# Side chains at the interface of a minibinder and a quinone oxidoreductase

The target is a bacterial FMN-dependent NADH:quinone oxidoreductase: MKKVLYIKANIKPEGQSRTFKVSDSFIEEYRTLNPEDEIITLDLYNEGINFLKAEDLTAVFGEKTSASRNHPILKYAYQIAEVDKIVIAAPMWNLGTPAIVKAYFDYTSVTGITFKYTANGPVGICKANKALIVSGRGGDYSSEIGSQFEMGERYLRTILAFFGVKDVKSIAVENLDVMGMDIDKIVSDSVEEAKEIAKNF

The starting design is an 82-residue helical minibinder: STDDEDAEWPVEPGARPALVAQLKPLAAKIRRALEHEPDNEQFQGGLAWVEHLIAHPEEAKLGDLPYIAKLEDIVAVRLAMQ

Predicted structure:
């Protein structure tokens, strides 16, 4: 039995997230293919995640104890460190991720839990070796020029590598705000891509 | 991703003196933190690693740079807690 952490970050009303239409389709196909695996869904906007405050620094930067696993912040670091696979679904906002995604990674980037320093250098210590990033984008950020402004998937790949997660795939659902585009076809094509990726996830 | 492949690339020879100049104050800060927390395994490991890179800057990789930055942040916060 494997554990999959499904991280969702979008504020659209229920059923209106095209990003979640694609990522939810991936998860449903994964469940069909892997019925004994556990899906842990983490909707960041429902978690009470916030910006780190001065009072949080002792927990995040301080010595860990047996009580740390139940700490309101550190519990997220232990959770992502101990799952087998990761799925992150978020739209591109302002060239990057929604701010709550960064806040989540501020909570989880904790020495001794998600990465560590050794005499032989730093190493990521998350158990997961596979991740999928699903991002909805208003325009085209896959072209030679547009890719230079893409900072959401780039950040996520970098921080996941920091945690030791090496096999990262992505689905970029693009041109969602471009007039004249067949949005339903764009989304349905991405759903088919998601199902194909699920076969070997 | 080209970013994943670039992490294994060495720091350019021309940048190594500046890296060493950055690492020496970091090592000193870690030593001060260890005076207050002598059993801190993360600082023990980090100090050994940073001292190795000072002595062998040709072994530094581009992928090391984010970890160096994070270690500096951690040490600064822990020293301020003292």
């Amino acid at each position: 039995m494997k554990k999959v952490l499904y991280i969702k970050a979008n504020i659209k009303p229920e059923g209106q997230s095209r990003t979640f239409k694609v990522s939810d389709s991936f998860i449903e196909e994964y469940r069909t293919l892997n019925p004994e695996d556990e899906i842990i869904t983490l909707d960041l906007y429902n978690e009470g995640i916030n910006f780190l405050k001065a009072e949080d620094l002792t927990a995040v930067f301080g010595e860990k104890t047996s009580a740390s696993r139940n700490h309101p912040i550190l519990k997220y670091a232990y959770q992502i460190a101990e799952v087998d696979k990761i799925v992150i679904a978020a739209p591109m906002w302002n060239l990057g991720t929604p701010a709550i995604v960064k806040a989540y990674f501020d909570y989880t980037s904790v020495t001794g839990i998600t990465f560590k320093y050794t005499a032989n250098g730093p190493v990521g210590i998350c158990k997961a070796n596979k991740a999928l990033i699903v991002s909805g984008r208003g325009g085209d950020y896959s072209s030679e020029i547009g890719s230079q402004f893409e900072m959401g998937e780039r950040y996520l790949r970098t921080i996941l590598a920091f945690f030791g997660v090496k096999d990262v795939k992505s689905i970029a659902v693009e041109n969602l705000d471009v007039m004249g585009m067949d949005i339903d076809k764009i989304v349905s094509d991405s759903v088919e891509e998601a199902k194909e990726i699920a076969k070997n996830f | 991703s080209t970013d994943d492949e670039d992490a294994e690339w060495p720091v350019e020879p021309g940048a190594r003196p500046a890296l060493v100049a950055q690492l020496k104050p970091l090592a000193a800060k870690i030593r001060r933190a260890l005076e207050h927390e002598p059993d801190n395994e993360q600082f023990q490991g980090g100090l050994a690693w940073v001292e190795h890179l000072i002595a062998h800057p040709e072994e530094a990789k581009l992928g090391d740079l984010p970890y160096i930055a994070k270690l500096e942040d951690i040490v600064a916060v822990r020293l301020a807690m003292q």

The site spans the target's helical residues F61 and F162 and a stretch of strand and loop carrying T111, F115, Y117, A119 and P122. Binder helix 3 sets Q42, A48 and W49 against that stretch, while helix 4 lays Y67, K70, L71 and I74 across the aromatic rings.

All structures and binding effects described here are inferred by computation, not observed in experiments. Each design is built from the current lead, initially the starting design, and compared with it.

## Helices 3 and 4 on the aromatic patch

What happens when I74Y puts a ring on binder helix 4? The design ranks higher and becomes the current lead. Like isoleucine, tyrosine rests on target F61 and T111, although contact with target F115 goes, as does the hydrogen bond from binder Q42 to target T111. Binder M81 now reaches target G62. A broad ring may cover this surface better than a branched side chain.

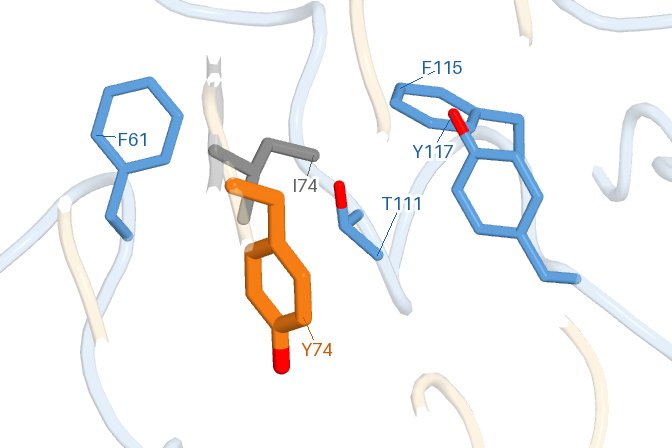
I74Y beside target F61, T111 and F115, with the old side chain gray, the new one orange and target residues blue. Dashes in these pictures mark polar contacts in a single prediction; the discussion ignores those that don't recur across predictions.

How does G45Q+R78H fare, with one mutation in each of these helices? It ranks lower. Binder G45 only grazes the target, whereas glutamine lies against target Y117 and T118 and hydrogen-bonds to the A119 backbone. Histidine preserves arginine's hydrogen bond to the target F61 backbone, but binder positions 78 and 81 both lose target G62. Added contacts evidently do not guarantee a gain, and either mutation could be responsible.

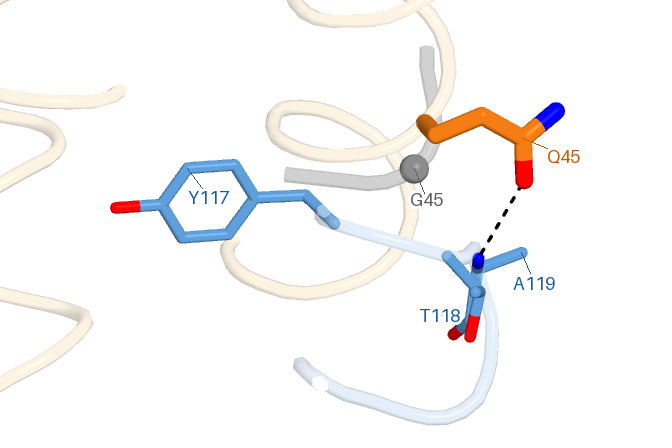
G45Q next to target Y117, T118 and A119.

What about Q42D+Y74M, which introduces an acid and a flexible chain? The predicted effect is negative. Aspartate keeps glutamine's contacts and adds a hydrogen bond to target T111. Methionine retains target F61 and T111 and adds Y117, while binder Y67 loses target F115. These contacts do not clearly explain the drop.

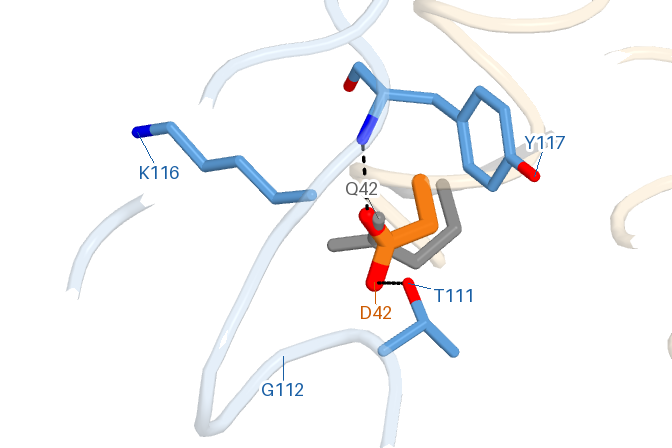
Q42D among target T111, K116 and Y117.

Where does W49L+M81N, which shortens two side chains, place the design? It ranks far lower, and no reliable bound arrangement is predicted. In the current lead, binder W49 covers target Y117, G121 and P122, and binder M81 meets target T58 and G62. Losing nonpolar surface at both places is a plausible cause.

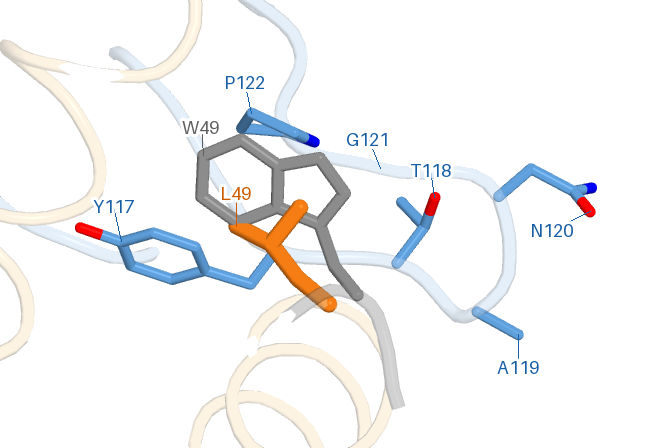
W49L with target Y117, G121 and P122.

What follows when Y67A+Y74M replaces two tyrosines on helix 4? The predicted effect is strongly negative, leaving the binder's placement uncertain. Binder Y67 normally nestles among target F115, Y117, P122 and F162 and hydrogen-bonds to the F162 backbone. Alanine has neither the ring nor the hydroxyl for this, although Y74M may share the blame.

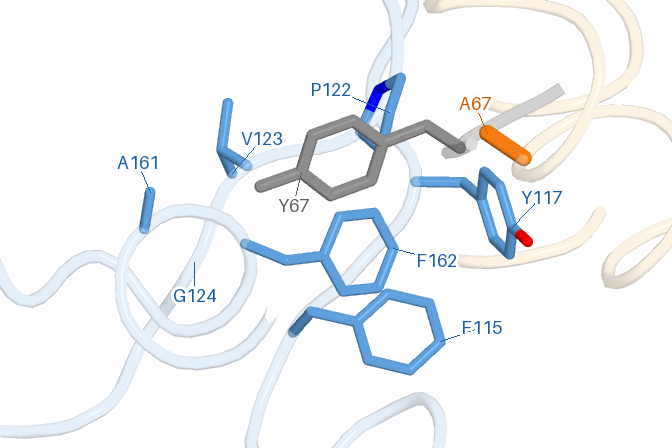
Y67A amid target F115, Y117, P122 and F162.

How do the branched side chains of G45V+Y67V+L71I compare? This design also ranks far lower, without a dependable model of the complex. All three new residues branch close to the backbone, which helices tend to disfavor, and valine cannot match tyrosine's reach toward target F162. Their separate effects are unknown.

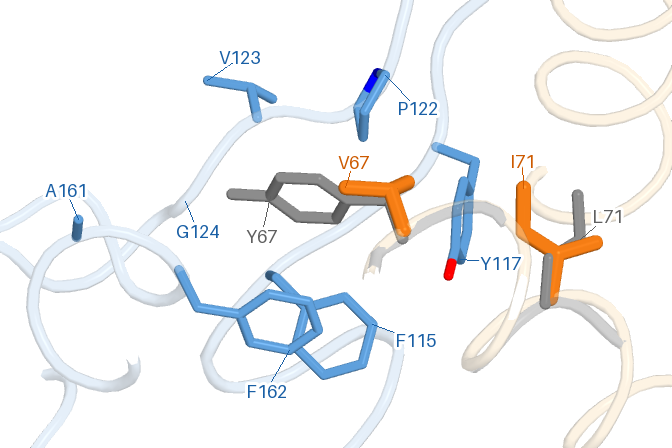
Y67V+L71I laid onto the earlier design's pose, near target Y117, P122 and F162.

## Positions 48, 70 and 71, and the edge of helix 1

What does A48Y+K70R do by enlarging a residue on each of helices 3 and 4? Its predicted effect is positive, and both mutations join the current lead. Binder Y48 touches target A119, as alanine did. Arginine keeps lysine's contacts with target F115 and F162, adds F61, and hydrogen-bonds to the target S109 backbone. Its flat guanidinium group probably suits a place where aromatic rings surround a backbone carbonyl, though the gain belongs to the pair.

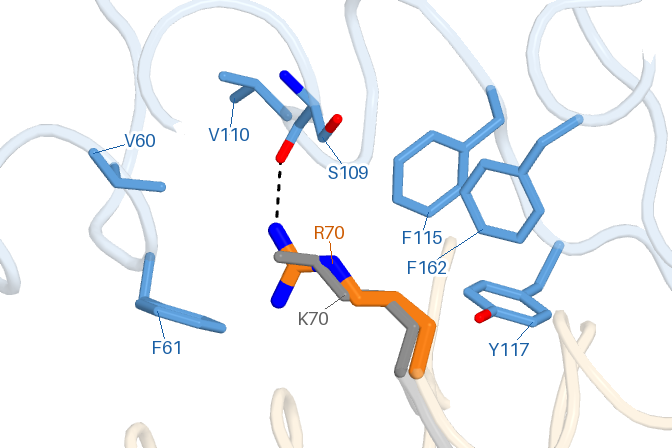
K70R with target F61, S109, F115 and F162.

How does D6E+L71F rank, with a longer acid on helix 1 and another ring on helix 4? It ranks higher and is carried forward. Neither acid at binder position 6 makes a lasting target contact. Phenylalanine, like leucine, leans on target Y117 and hydrogen-bonds to it through the binder backbone, while binder W49 loses touch with that residue. The contacts leave this gain unexplained.

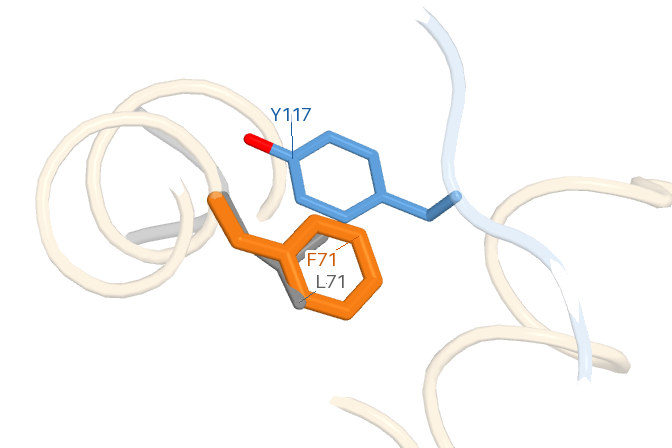
L71F beside target Y117.

What if Y48A+F71L restores two starting residues? The design ranks lower. The smaller side chains still meet target A119 and Y117, respectively, and binder W49 regains target Y117. One or both rings may offer fuller coverage of the same partners, but the contacts alone do not show why.

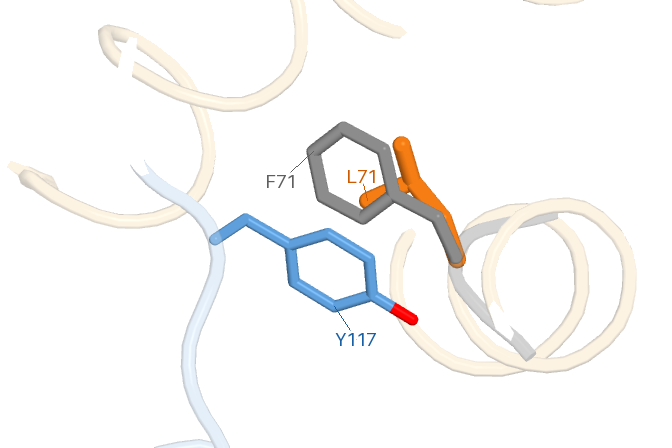
F71L beside target Y117.

Does lengthening a helix 1 acid with D4E make a difference? The predicted effect is about neutral, so the current lead stays. Aspartate hardly reaches target K166, and glutamate lies against it, though without forming a salt bridge.

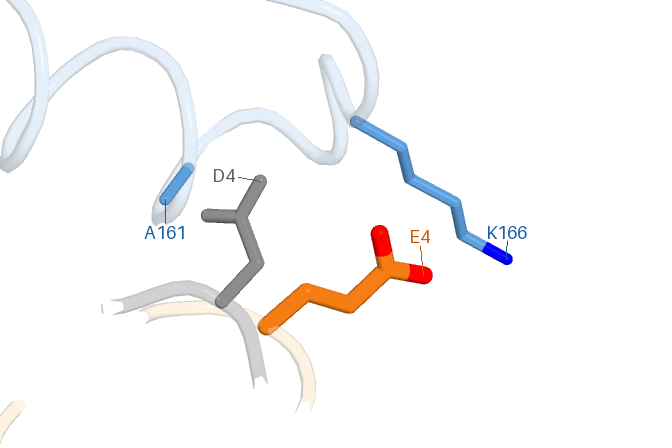
D4E near target A161 and K166.

What comes of R70K+F71L, which reverts two neighbors on helix 4? The predicted effect is negative. Lysine gives up target F61 and the hydrogen bond to the target S109 backbone, while leucine keeps its contacts with target Y117. This fits a useful role for arginine without isolating it.

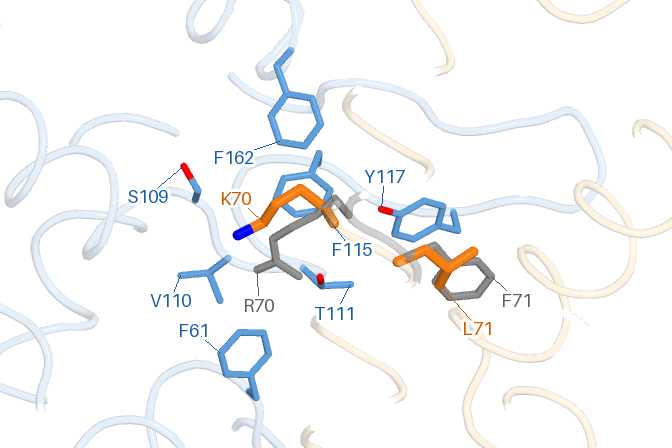
R70K+F71L with target F61, S109, F115 and Y117.

And how does Y48A+R70K fare, with binder F71 left in place? It ranks far lower. Alanine still touches target A119, but lysine again loses target F61 and S109. Binder Y74 also slips off target F61, and binder Y67 loses a hydrogen bond to the target G124 backbone. Together, binder Y48 and R70 may help seat the other interface residues.

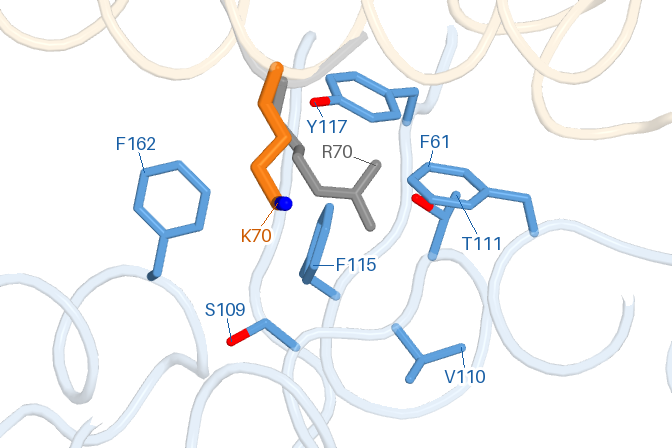
R70K among target F61, S109, F115 and F162.

## Position 67 and the binder's N terminus

What does Y67L+Y74M+M81A do along helix 4? The predicted effect is strongly negative. Leucine still meets target P122 and F162, but loses tyrosine's packing with target Y117 and V123 and its hydrogen bonds to the G124 and F162 backbones. Binder M74 keeps target F61 and T111, while binder A81 loses steady contact. A new salt bridge from binder D3 to target R154 does not make up the difference.

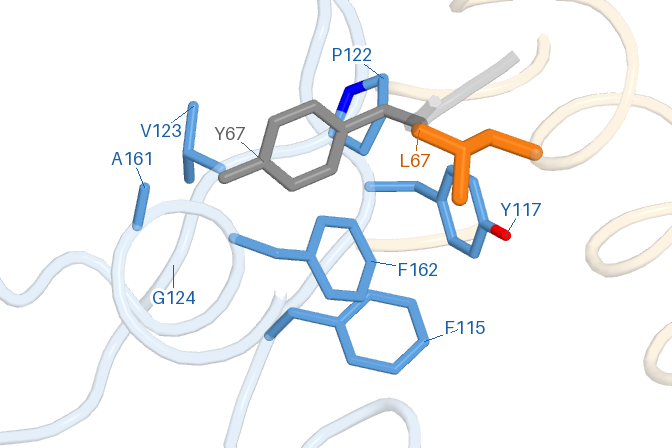
Y67L with target Y117, P122, G124 and F162.

What does Y67I do on its own? The design ranks far lower. Isoleucine retains target P122 and F162 but none of this position's hydrogen bonds, and binder P66 and R70 both come away from target F162. With the change isolated, nonpolar bulk appears insufficient here. Tyrosine probably matters for both its ring and its hydroxyl.

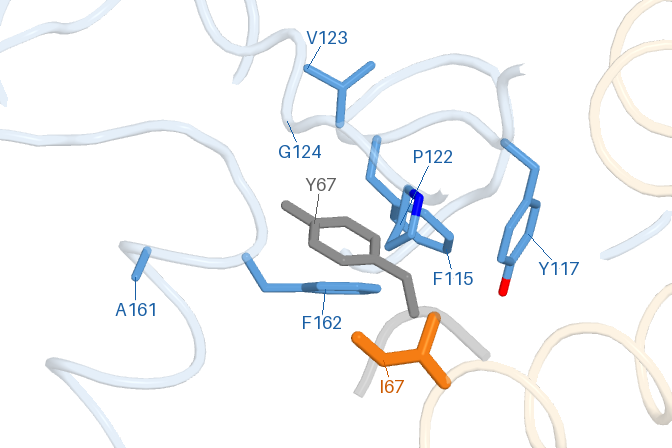
Y67I with target Y117, P122, G124 and F162.

How does D3P, at the start of helix 1, affect the ranking? It stays about level, and the mutation is not kept. Aspartate has no stable target partner, whereas proline touches target R157. Proline is often tolerated in a helix's first turn, where the backbone needs no amide hydrogen for helical bonding.

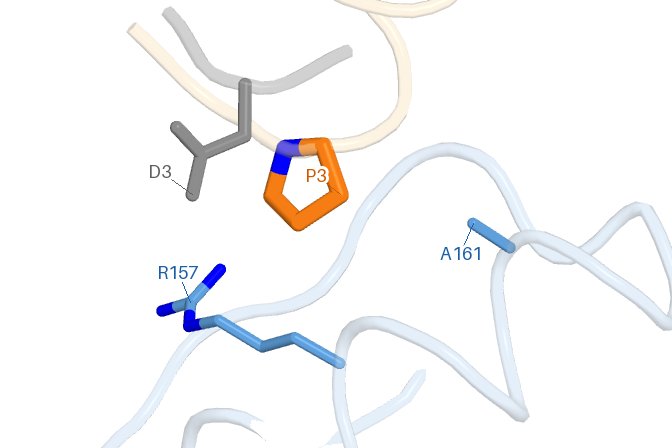
D3P near target R157 and A161.

What happens when Y67D+F71L exchanges two rings for an acid and a leucine? The design ranks far lower, and the prediction cannot place the binder with confidence. Aspartate would bring a short, charged side chain among target Y117, P122 and F162. That likely mismatch agrees with the other replacements of binder Y67, although F71L may contribute.

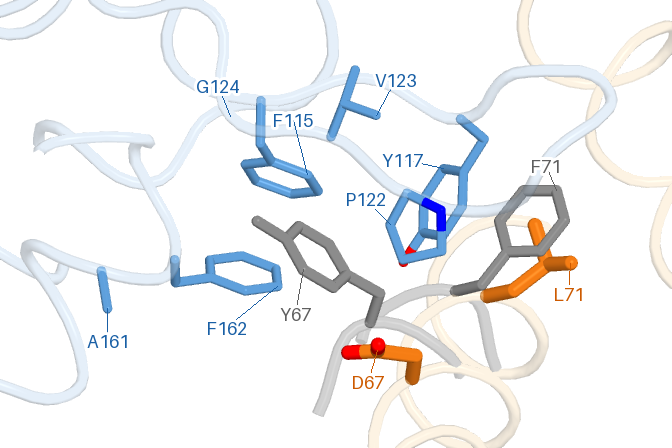
Y67D+F71L with target F115, Y117, P122 and F162.

What do three familiar mutations do together in D3P+D4E+F71L? The predicted effect is positive, making this the current lead. Binder P3 now rests on target R154, R157 and T158, and binder E4 forms a salt bridge with target R157. Binder E6 pairs with target R154, binder T2 touches target R157, and leucine maintains the contacts with target Y117. Neither D3P nor D4E helps alone, so proline may position the longer acids against the arginines. The part played by F71L is not isolated.

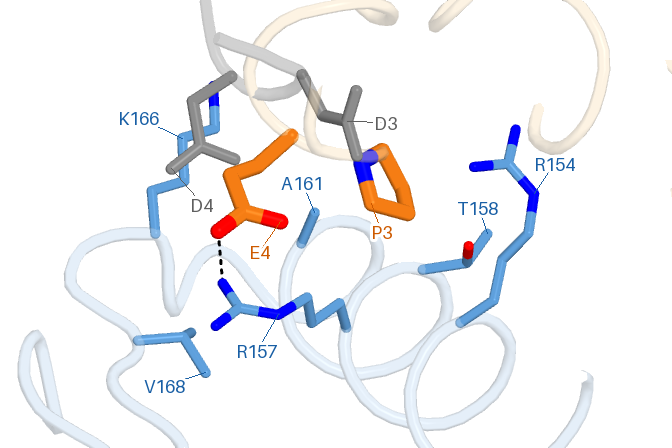
D3P+D4E beside target R154, R157 and T158.

How does helix 1 respond to the ring and shorter acid of E4Y+E6D? The design ranks far lower and is set aside. Tyrosine contacts target R157 and A161 and hydrogen-bonds to the R157 backbone, but cannot form a salt bridge. Aspartate loses the bridge to target R154, and binder T2 and P3 shed contacts too. Charge and reach both seem to matter, though this pair cannot separate them.

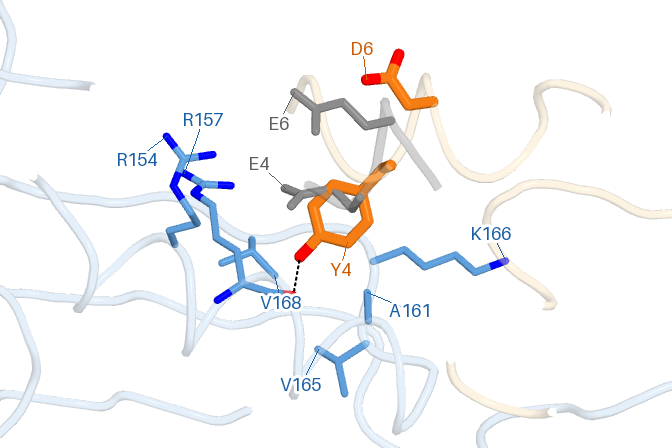
E4Y+E6D near target R154, R157 and A161.

## The whole interface

The best design overall comes from D3P+D4E+F71L. It differs from the start by D3P+D4E+D6E+A48Y+K70R+I74Y, ranks far higher than the start, and has a confidently predicted interface.

Its sequence is: STPEEEAEWPVEPGARPALVAQLKPLAAKIRRALEHEPDNEQFQGGLYWVEHLIAHPEEAKLGDLPYIARLEDYVAVRLAMQ

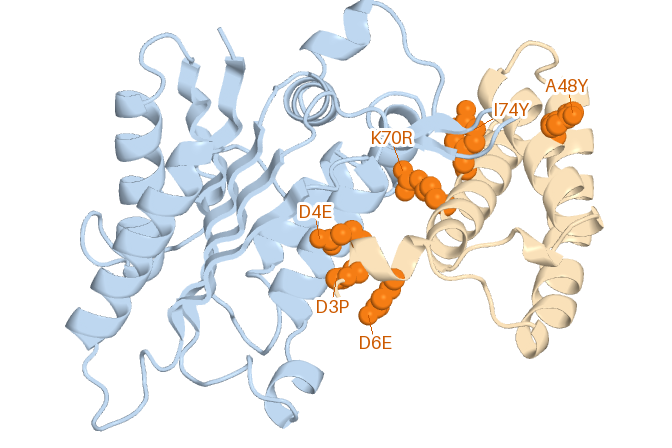
The final complex, with the target pale blue, the binder pale orange and side chains that differ from the start as orange spheres.

Against this target, the predictions most clearly favor tyrosine at binder position 67, where it lies among target Y117, P122 and F162 and hydrogen-bonds to the target backbone. They also favor tyrosine at 74 against target F61 and T111. Arginine at 70, reaching the target S109 backbone, and tyrosine at 48, over target A119, are supported as a pair. Position 71 accommodates leucine or phenylalanine, depending on the rest of the design. Binder Q42, G45, W49, R78 and M81 are reasonable to keep, although each is tested only alongside other mutations.

At the binder's N terminus, the predictions favor proline at 3 together with glutamates at 4 and 6, facing target R157 and R154. They disfavor small, aliphatic or acidic residues at 67, shrinking 49 and 81 together, reverting 48 and 70 together, and giving up the glutamates that pair with the target's arginines.